# Side-chain edits in a nanobody modelled against PqqD

The target is coenzyme PQQ synthesis protein D (PqqD) from Amycolatopsis xylanica.

Target sequence: MTMRLHADVSTAVTDYGTIMLDERSGRYWQLSPVGALVVEFLSEGKGIDDAIGSIVERFDVDESRARSDVNAFIGKLRSTGLVRT

Starting nanobody, numbered sequentially along the chain rather than by an antibody scheme: QVQLVESGGGLVQTGDSLRLSCAASGRTSSINLMGWFRQAPGKERELVAAINTFNGKEYYADFAKGRFTISRDNAKNMLYLRMSSLKPEDTAVYYCAASTGLLLSVEEEDFDYWGQGTQVTVSS

This is the structural model for those sequences.
């Protein structure tokens, strides 16, 4: 898997957590704690299944819900142009 | 699924205060952002205020700063908007909104669930 943030998309850690900035539009988003974890795994070249496993352990949620949430998140990242392959 | 029900709207005078309430039910533990929007007749719906459920960060539209306060009661799954120094231009239908997404913004398109709205009318 070679999914990465778009070259003009960056992240920053703030007092309130992690944000994603699209430098092309000036739009920004807050990542939830789960979302920040997924982005960390992707930036380290780890697979979606590894991220889901970590979510289940760290946030005490069942796997099917974690998988559904992660898949929706990835879809949103793609549709808003925040990631590339 | 999440259901949102607003209450507390009504007719008030210029300068009055009013508190809106929003009761959330269903899968409320999945909510990461809640907010209030408003829509005046003939205008587009606009952000009033929002709050992240996981860190408490608050967002306010410029017209709301200093006059409106958003707050949340986690135990009761309630969202509040306290509006003070109300003006006729604050007349609108006020909507409660929520997002269960992992990528969050205060843009209208990024909220997944909406209440039916509650009318606030401010007479001069």
């Amino acid at each position: 898997m070679t999914m990465r943030l778009h070259a003009d998309v960056s992240t920053a850690v703030t007092d309130y957590g992690t944000i994603m900035l699209d430098e092309r539009s000036g739009r920004y988003w807050q990542l939830s704690p789960v979302g920040a974890l997924v982005v960390e795994f992707l930036s380290e070249g780890k697979g979606i299944d590894d991220a889901i496993g970590s979510i289940v352990e760290r946030f005490d949620v069942d796997e099917s819900r974690a998988r559904s949430d992660v898949n929706a998140f990835i879809g949103k990242l793609r549709s808003t142009g925040l990631v590339r392959t | 699924q999440v259901q949102l029900v607003e209450s507390g709207g009504g007719l008030v005078q210029t300068g009055d205060s009013l508190r809106l309430s929003c009761a959330a039910s269903g899968r409320t533990s999945s909510i990461n952002l809640m907010g209030w929007f408003r829509q005046a007749p003939g205008k587009e719906r606009e952000l009033v205020a929002a709050i992240n459920t996981f860190n408490g960060k608050e967002y306010y539209a410029d017209f709301a700063k200093g006059r409106f306060t958003i707050s949340r009661d986690n135990a009761k799954n309630m969202l509040y908007l306290r509006m003070s120094s109300l003006k006729p231009e604050d007349t609108a239908v006020y909507y409660c909104a929520a997002s269960t997404g992992l990528l969050l913004s205060v843009e209208e398109e990024d909220f997944d669930y909406w209440g039916q709205g509650t009318q606030v009318t401010v007479s001069s």

All structures and changes in binding described here are computed predictions, and none has been checked by measurement.

## Trial 1: L103Y

L103Y is far inferior by the score to the starting design, which serves as the template. The binder's L103, in CDR3, lies against a largely hydrophobic patch formed by target W29, F73, K76, L77 and L82. With tyrosine there, the complex cannot be modelled reliably. A long ring ending in a hydroxyl may be hard to accommodate in this patch.

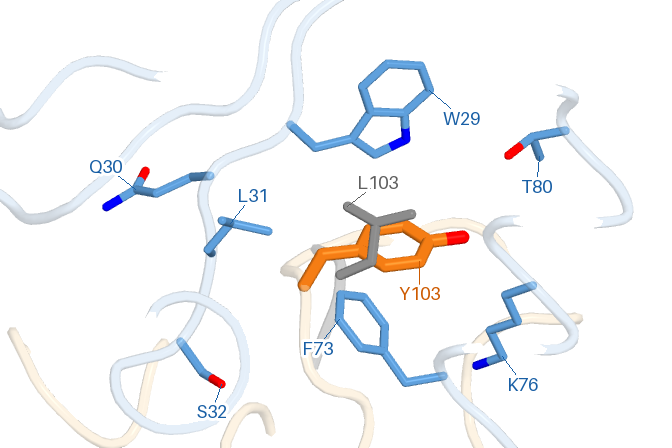
L103Y near target W29, F73 and K76, with the old side chain gray, the new one orange and target residues blue. Here and below, any dashes link polar atoms that lie close in one sampled model; the text follows the consensus of the predictions, so the two can differ.

## Trial 2: L102F

L102F is superior by the score and becomes the template. The CDR3 leucine makes a backbone-to-backbone hydrogen bond with target S32 and rests on V34, G35, D69 and F73. Phenylalanine keeps all of this and adds packing against S32 and V70. Its broad ring probably covers more of the helical surface, where G35, lacking a side chain, leaves room.

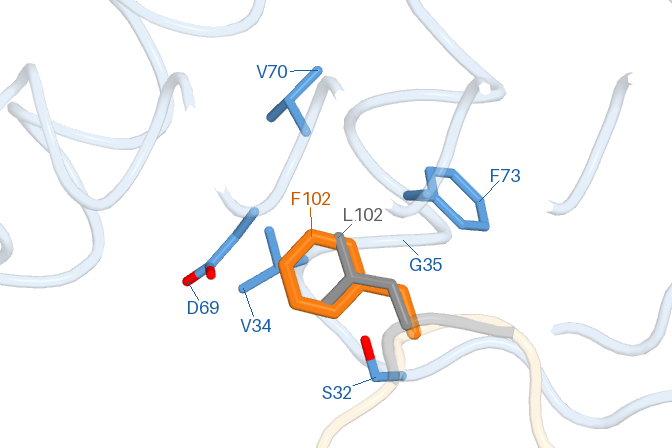
L102F among target S32, V34, G35, D69, V70 and F73.

## Trial 3: L103F

With L103F, the design is far inferior by the score. Leucine's fit against target W29, F73 and their neighbours gives way to an uncertain binding arrangement. Since phenylalanine has no hydroxyl, the ring's size or shape is a likelier difficulty than polarity for both aromatics tried here.

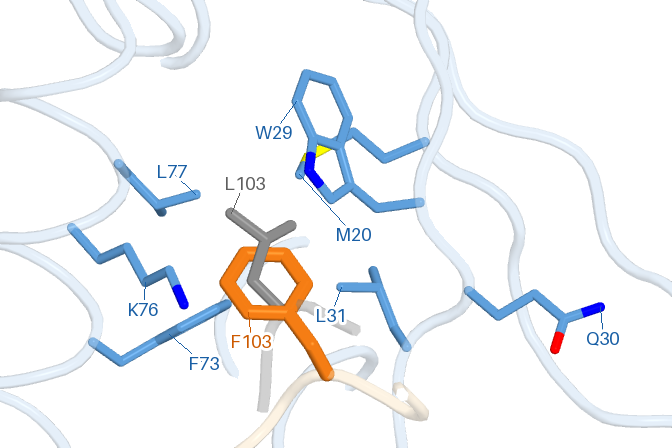
L103F beside target W29, L31, F73 and L77.

## Trial 4: L103V

L103V proves far inferior by the score, and the nanobody again has no dependable placement. Valine is hydrophobic but shorter than leucine, and it branches at the beta carbon, next to the backbone. It may fall short of target L77 and L82, which suggests that the patch selects for a particular shape.

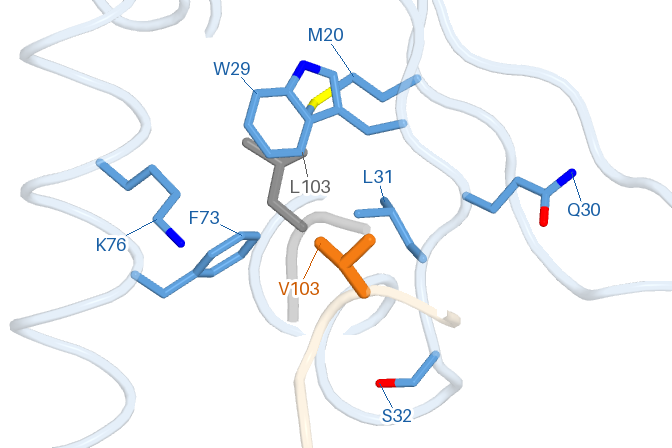
L103V near target M20, W29, L31 and F73.

## Trial 5: S105L

By the score, S105L is far inferior to the template. Serine and leucine at this CDR3 position both contact target W29, so the extra bulk finds no new partner. Meanwhile, binder L104 loses its packing against target S32, and binder D110 loses its salt bridge to target R27. The larger side chain may displace the surrounding loop.

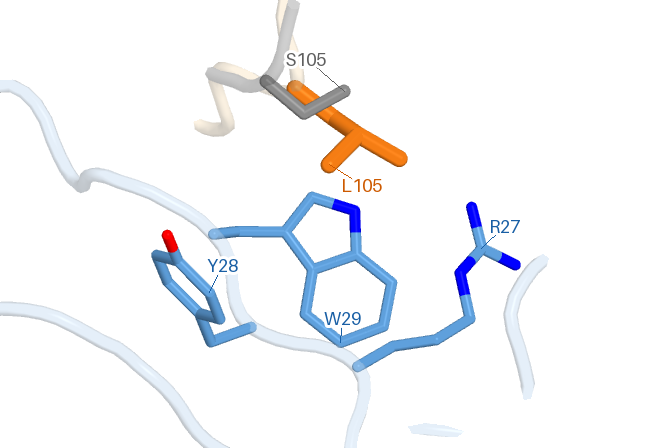
S105L beside target R27, Y28 and W29.

## Trial 6: N52L

N52L yields a design that is superior by the score, and the template now carries N52L+L102F. In CDR2, asparagine only grazes target Q30, whereas leucine sits against it. Glutamine has a polar tip, but its methylene groups offer a nonpolar surface that plausibly suits leucine.

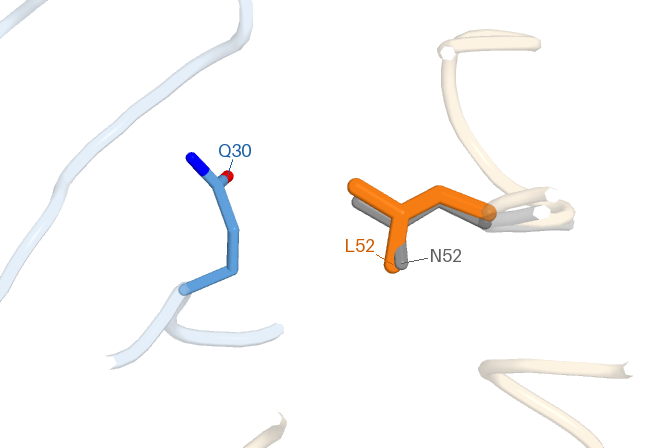
N52L next to target Q30.

## Trial 7: F54L

The F54L variant is far inferior by the score. The CDR2 phenylalanine spans target S32 and P33, while leucine retains only P33. Binder D110 gains a hydrogen bond to target W29, which evidently does not compensate. Aromatic faces pack well against proline rings, and leucine probably covers too little of this surface.

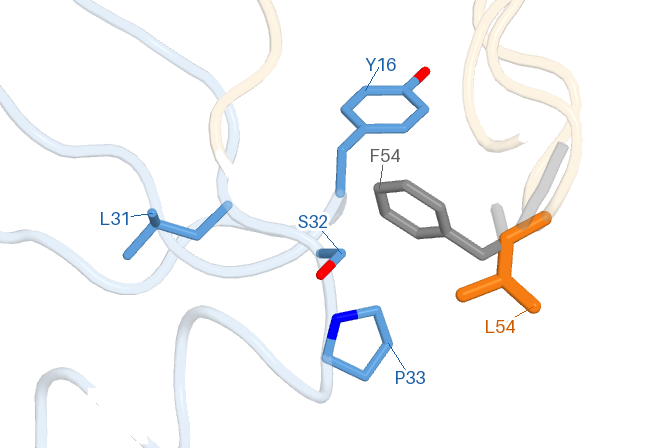
F54L near target Y16, L31, S32 and P33.

## Trial 8: F102T+L103W+S105L

F102T+L103W+S105L is far inferior by the score, and its position on the target is unresolved. The edits remove the ring lying over target V34, G35 and F73, put the largest aromatic into the leucine's patch, and enlarge a serine that only brushes target R27 and W29. S105L and smaller rings at 103 are already unfavorable alone, but the loss cannot be apportioned here.

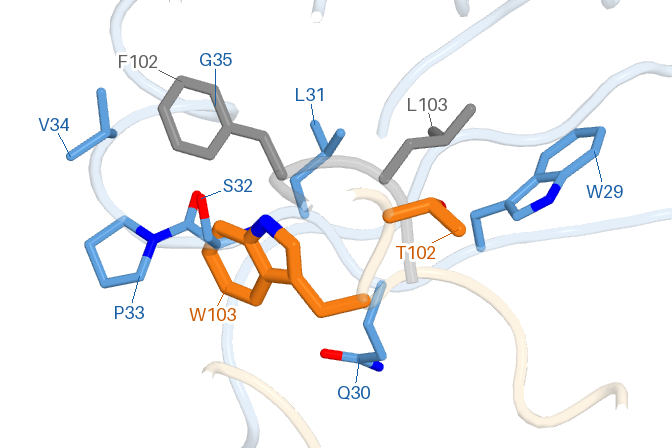
L103W and F102T, with the variant laid onto the earlier design's pose, near target W29, S32, V34 and G35.

## Trial 9: R27K+F54I+L104V

Together, R27K+F54I+L104V are far inferior by the score and give no trustworthy complex. Binder R27, in CDR1, touches the like-charged target R65, and lysine keeps that positive charge. F54I removes the ring from target S32 and P33. L104V shortens a CDR3 residue that contacts target Q30 and S32 and shares a backbone hydrogen bond with Q30. Lost packing is a plausible cause, though no edit is isolated.

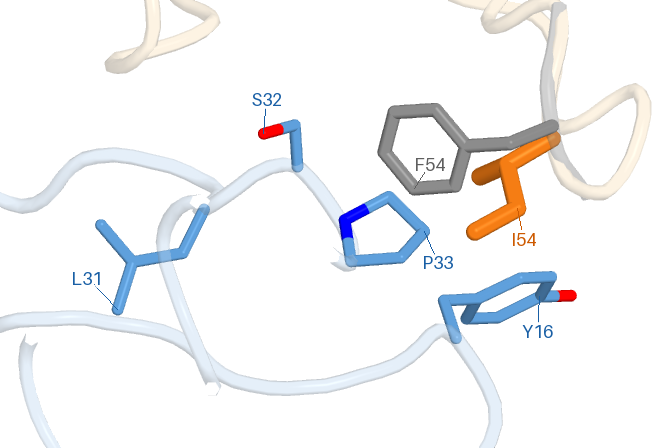
F54I, with the variant laid onto the earlier design's pose, near target Y16, S32 and P33.

## Trial 10: N55S+L104I+D110E

N55S+L104I+D110E comes out far inferior by the score, with no well-defined binding mode. In the template, CDR2 residue N55 lies against target Y16 and hydrogen-bonds to its backbone, while CDR3 residue D110 forms salt bridges with target R27 and K76. The edits shorten the first, lengthen the second and add beta branching at 104, beside target Q30. Any of these could disturb the geometry.

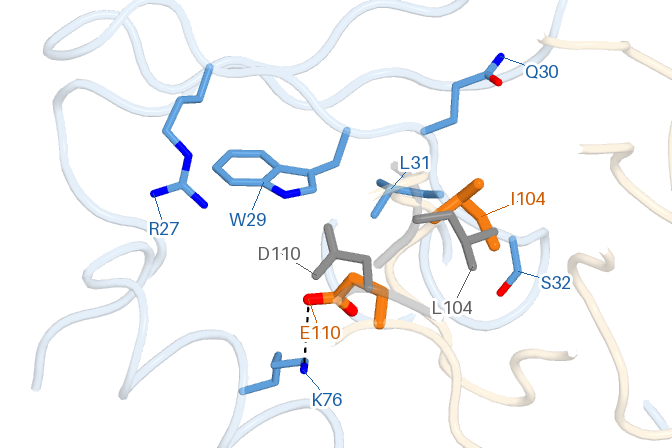
L104I and D110E near target R27, W29, Q30, S32 and K76.

## Trial 11: F54W+N55S+D110W

F54W+N55S+D110W is superior by the score, and all three edits join the template. W54 keeps the contacts with target S32 and P33, adds L31, and hydrogen-bonds to the Y16 backbone, presumably through its indole NH. S55 still touches Y16 but gives up asparagine's bond to that backbone, so the role appears to pass from 55 to 54.

W110 trades aspartate's salt bridges for packing against target W29, K76 and T80. Elsewhere, binder E107 now pairs with target R27, and binder N32 meets target S32. More buried surface with replacement polar bonds could explain the gain, although the credit belongs to the combination.

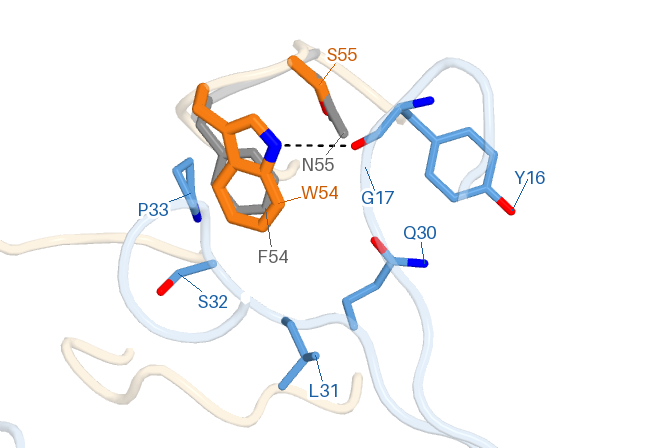
F54W and N55S near target Y16, G17, L31, S32 and P33.

## Trial 12: S55F

Against the new template, S55F is inferior by the score. Phenylalanine keeps serine's contact with target Y16 and reaches D15, while binder W54 gains contact with target Q30. The added contacts do not account for the decline, though a nonpolar ring may be a poor neighbour for the D15 carboxylate.

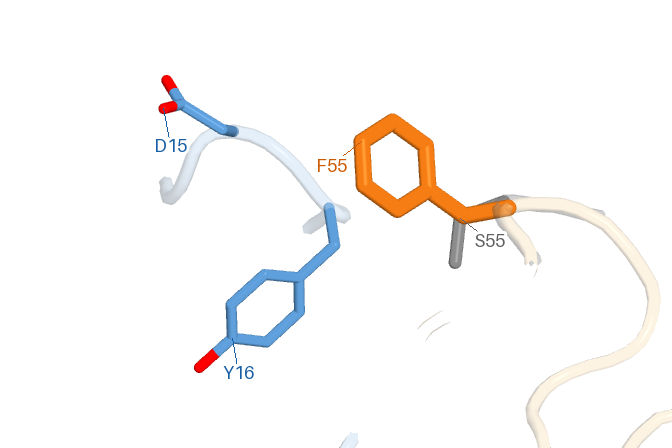
S55F beside target D15 and Y16.

## Trial 13: S105G

S105G is inferior by the score. Serine and glycine both make only marginal contact with target W29, so the contacts offer no explanation. Glycine may loosen the loop. Given the leucine result as well, serine's value could lie in supporting the CDR3 conformation without crowding it.

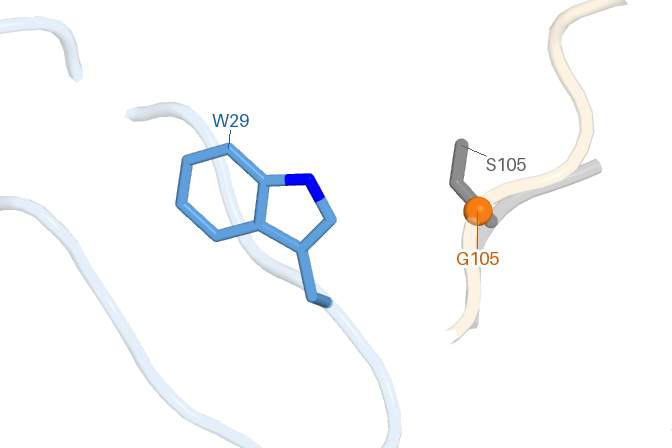
S105G near target W29.

## Trial 14: F102W

The score puts F102W about level with the template, and phenylalanine stays. Tryptophan preserves the backbone bond to target S32 and all the packing at this position, and it extends to target V38 and I55. However, binder R27 loses its packing against target R65, and binder N32 and L104 lose theirs against target S32. The site seems to have room for a larger ring, with gains and losses roughly cancelling.

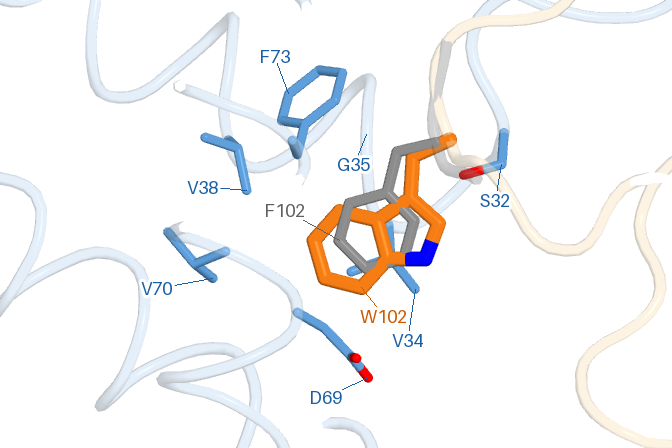
F102W among target S32, V34, G35, V38, V70 and F73.

## Trial 15: L103I

L103I, although an exchange of isomers, is far inferior by the score. Isoleucine keeps target W29 and F73 and picks up L31, but loses L77 and L82. Binder F102 also stops packing against target S32. Across the substitutions at 103, the likeliest reading is that leucine's gamma branching gives it the necessary reach without the bulk of a ring.

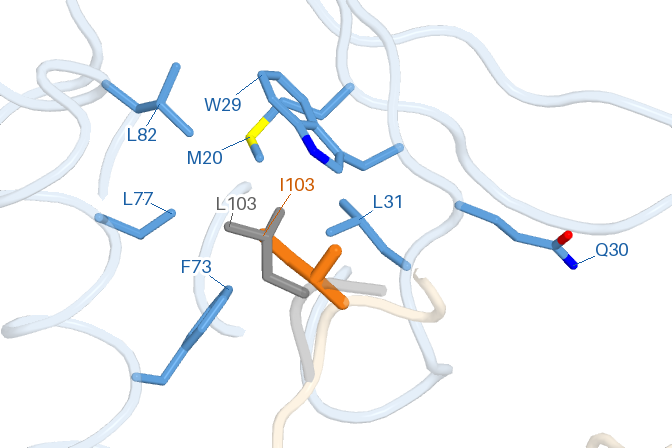
L103I among target W29, L31, F73, L77 and L82.

## Trial 16: Y59F+G101T+F102Y

The combination Y59F+G101T+F102Y is inferior by the score. In CDR2, Y59 only skims target Y16 and Q30, whereas F59 settles against Q30. In CDR3, G101 lightly touches target S32, but T101 has no consistent partner. Y102 keeps the backbone bond and most of phenylalanine's contacts, losing the packing against S32. Threonine may constrain the loop, or the new hydroxyl at 102 may be poorly accommodated; the trial cannot separate these possibilities.

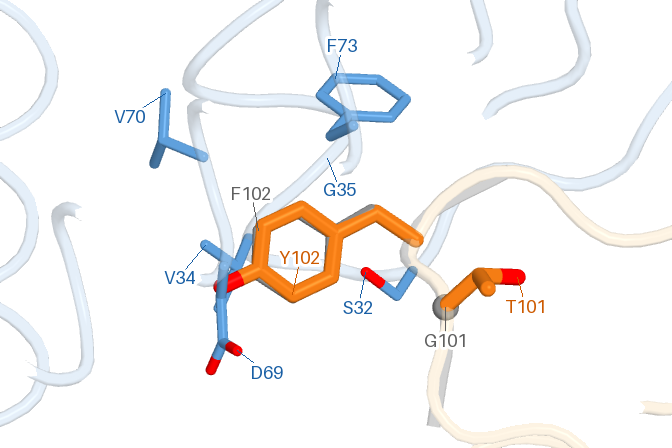
F102Y and G101T near target S32, V34, G35, D69, V70 and F73.

## Trial 17: N32D+F102T+L104V

For N32D+F102T+L104V, the result is far inferior by the score, and the modelled docking is unreliable. N32D places a negative charge at a CDR1 position touching target S32. The other edits shrink the side chains lying on target V34, V70 and F73, and on Q30 and S32. F102T and L104V have each appeared in another strongly disfavored combination, but neither is tested alone.

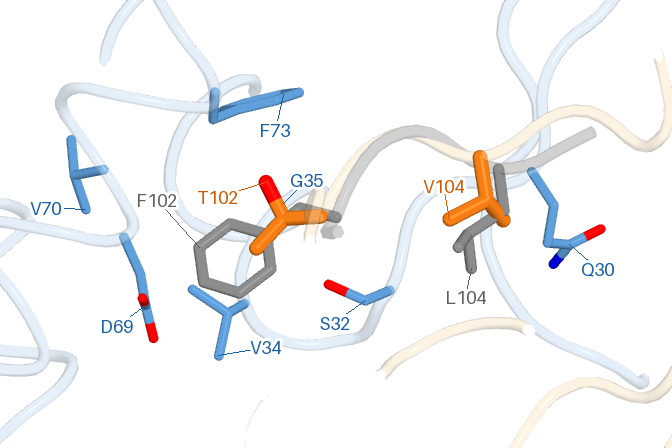
F102T and L104V near target Q30, S32, V34, V70 and F73.

## Trial 18: L104Y

On its own, L104Y is far inferior by the score. Leucine fits against target Q30 and S32 while its backbone bonds to Q30, and with tyrosine no convincing complex emerges. Like the beta-branched residues tried here in combinations, the ring may be the wrong shape for a position held so close to the target strand.

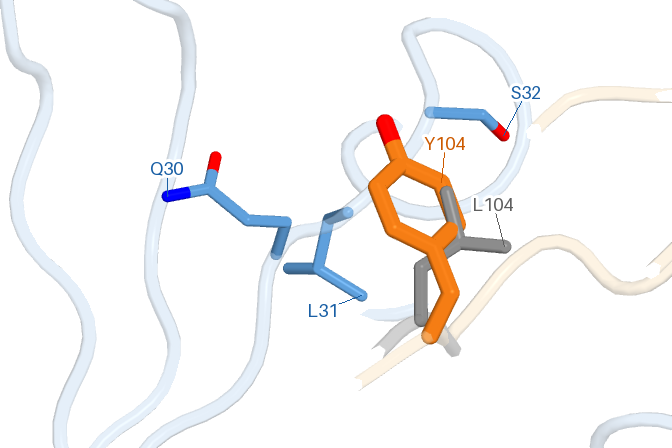
L104Y beside target Q30, L31 and S32.

## The final design and what the predictions favor

The best design is the template from trial 11, carrying N52L+F54W+N55S+L102F+D110W. It is far superior by the score to the starting nanobody, and its interface is predicted with confidence.

Final sequence: QVQLVESGGGLVQTGDSLRLSCAASGRTSSINLMGWFRQAPGKERELVAAILTWSGKEYYADFAKGRFTISRDNAKNMLYLRMSSLKPEDTAVYYCAASTGFLLSVEEEWFDYWGQGTQVTVSS

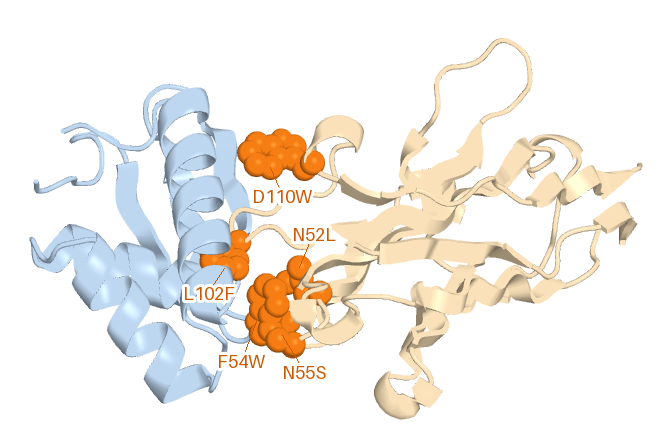
The whole final complex, with the target pale blue, the binder pale orange and side chains that differ from the start as orange spheres.

The predictions favor an interface centred on CDR3 residues 102 to 104, with backbone hydrogen bonds from 102 to target S32 and from 104 to target Q30. Position 102 suits an aromatic over target V34, G35, V70 and F73, with phenylalanine sufficient and tryptophan no better. Position 103 calls for leucine against target W29, F73, L77 and L82. Leucine is also preferred at 104, and serine at 105.

In CDR2, the models favor leucine at 52 against target Q30 and an aromatic at 54 over target S32 and P33. Tryptophan at 54, serine at 55 and tryptophan at 110 are supported as a set. They provide a hydrogen bond to the target's Y16 backbone and packing against its W29, K76 and T80, while binder E107 supplies a salt bridge to target R27.

The changes predicted to weaken binding, and so best avoided, are rings or beta branching at 103, tyrosine at 104, leucine at 54, phenylalanine at 55, and leucine or glycine at 105. Beta-branched residues at 54, 102 and 104 are also suspect, although that evidence comes only from combined edits.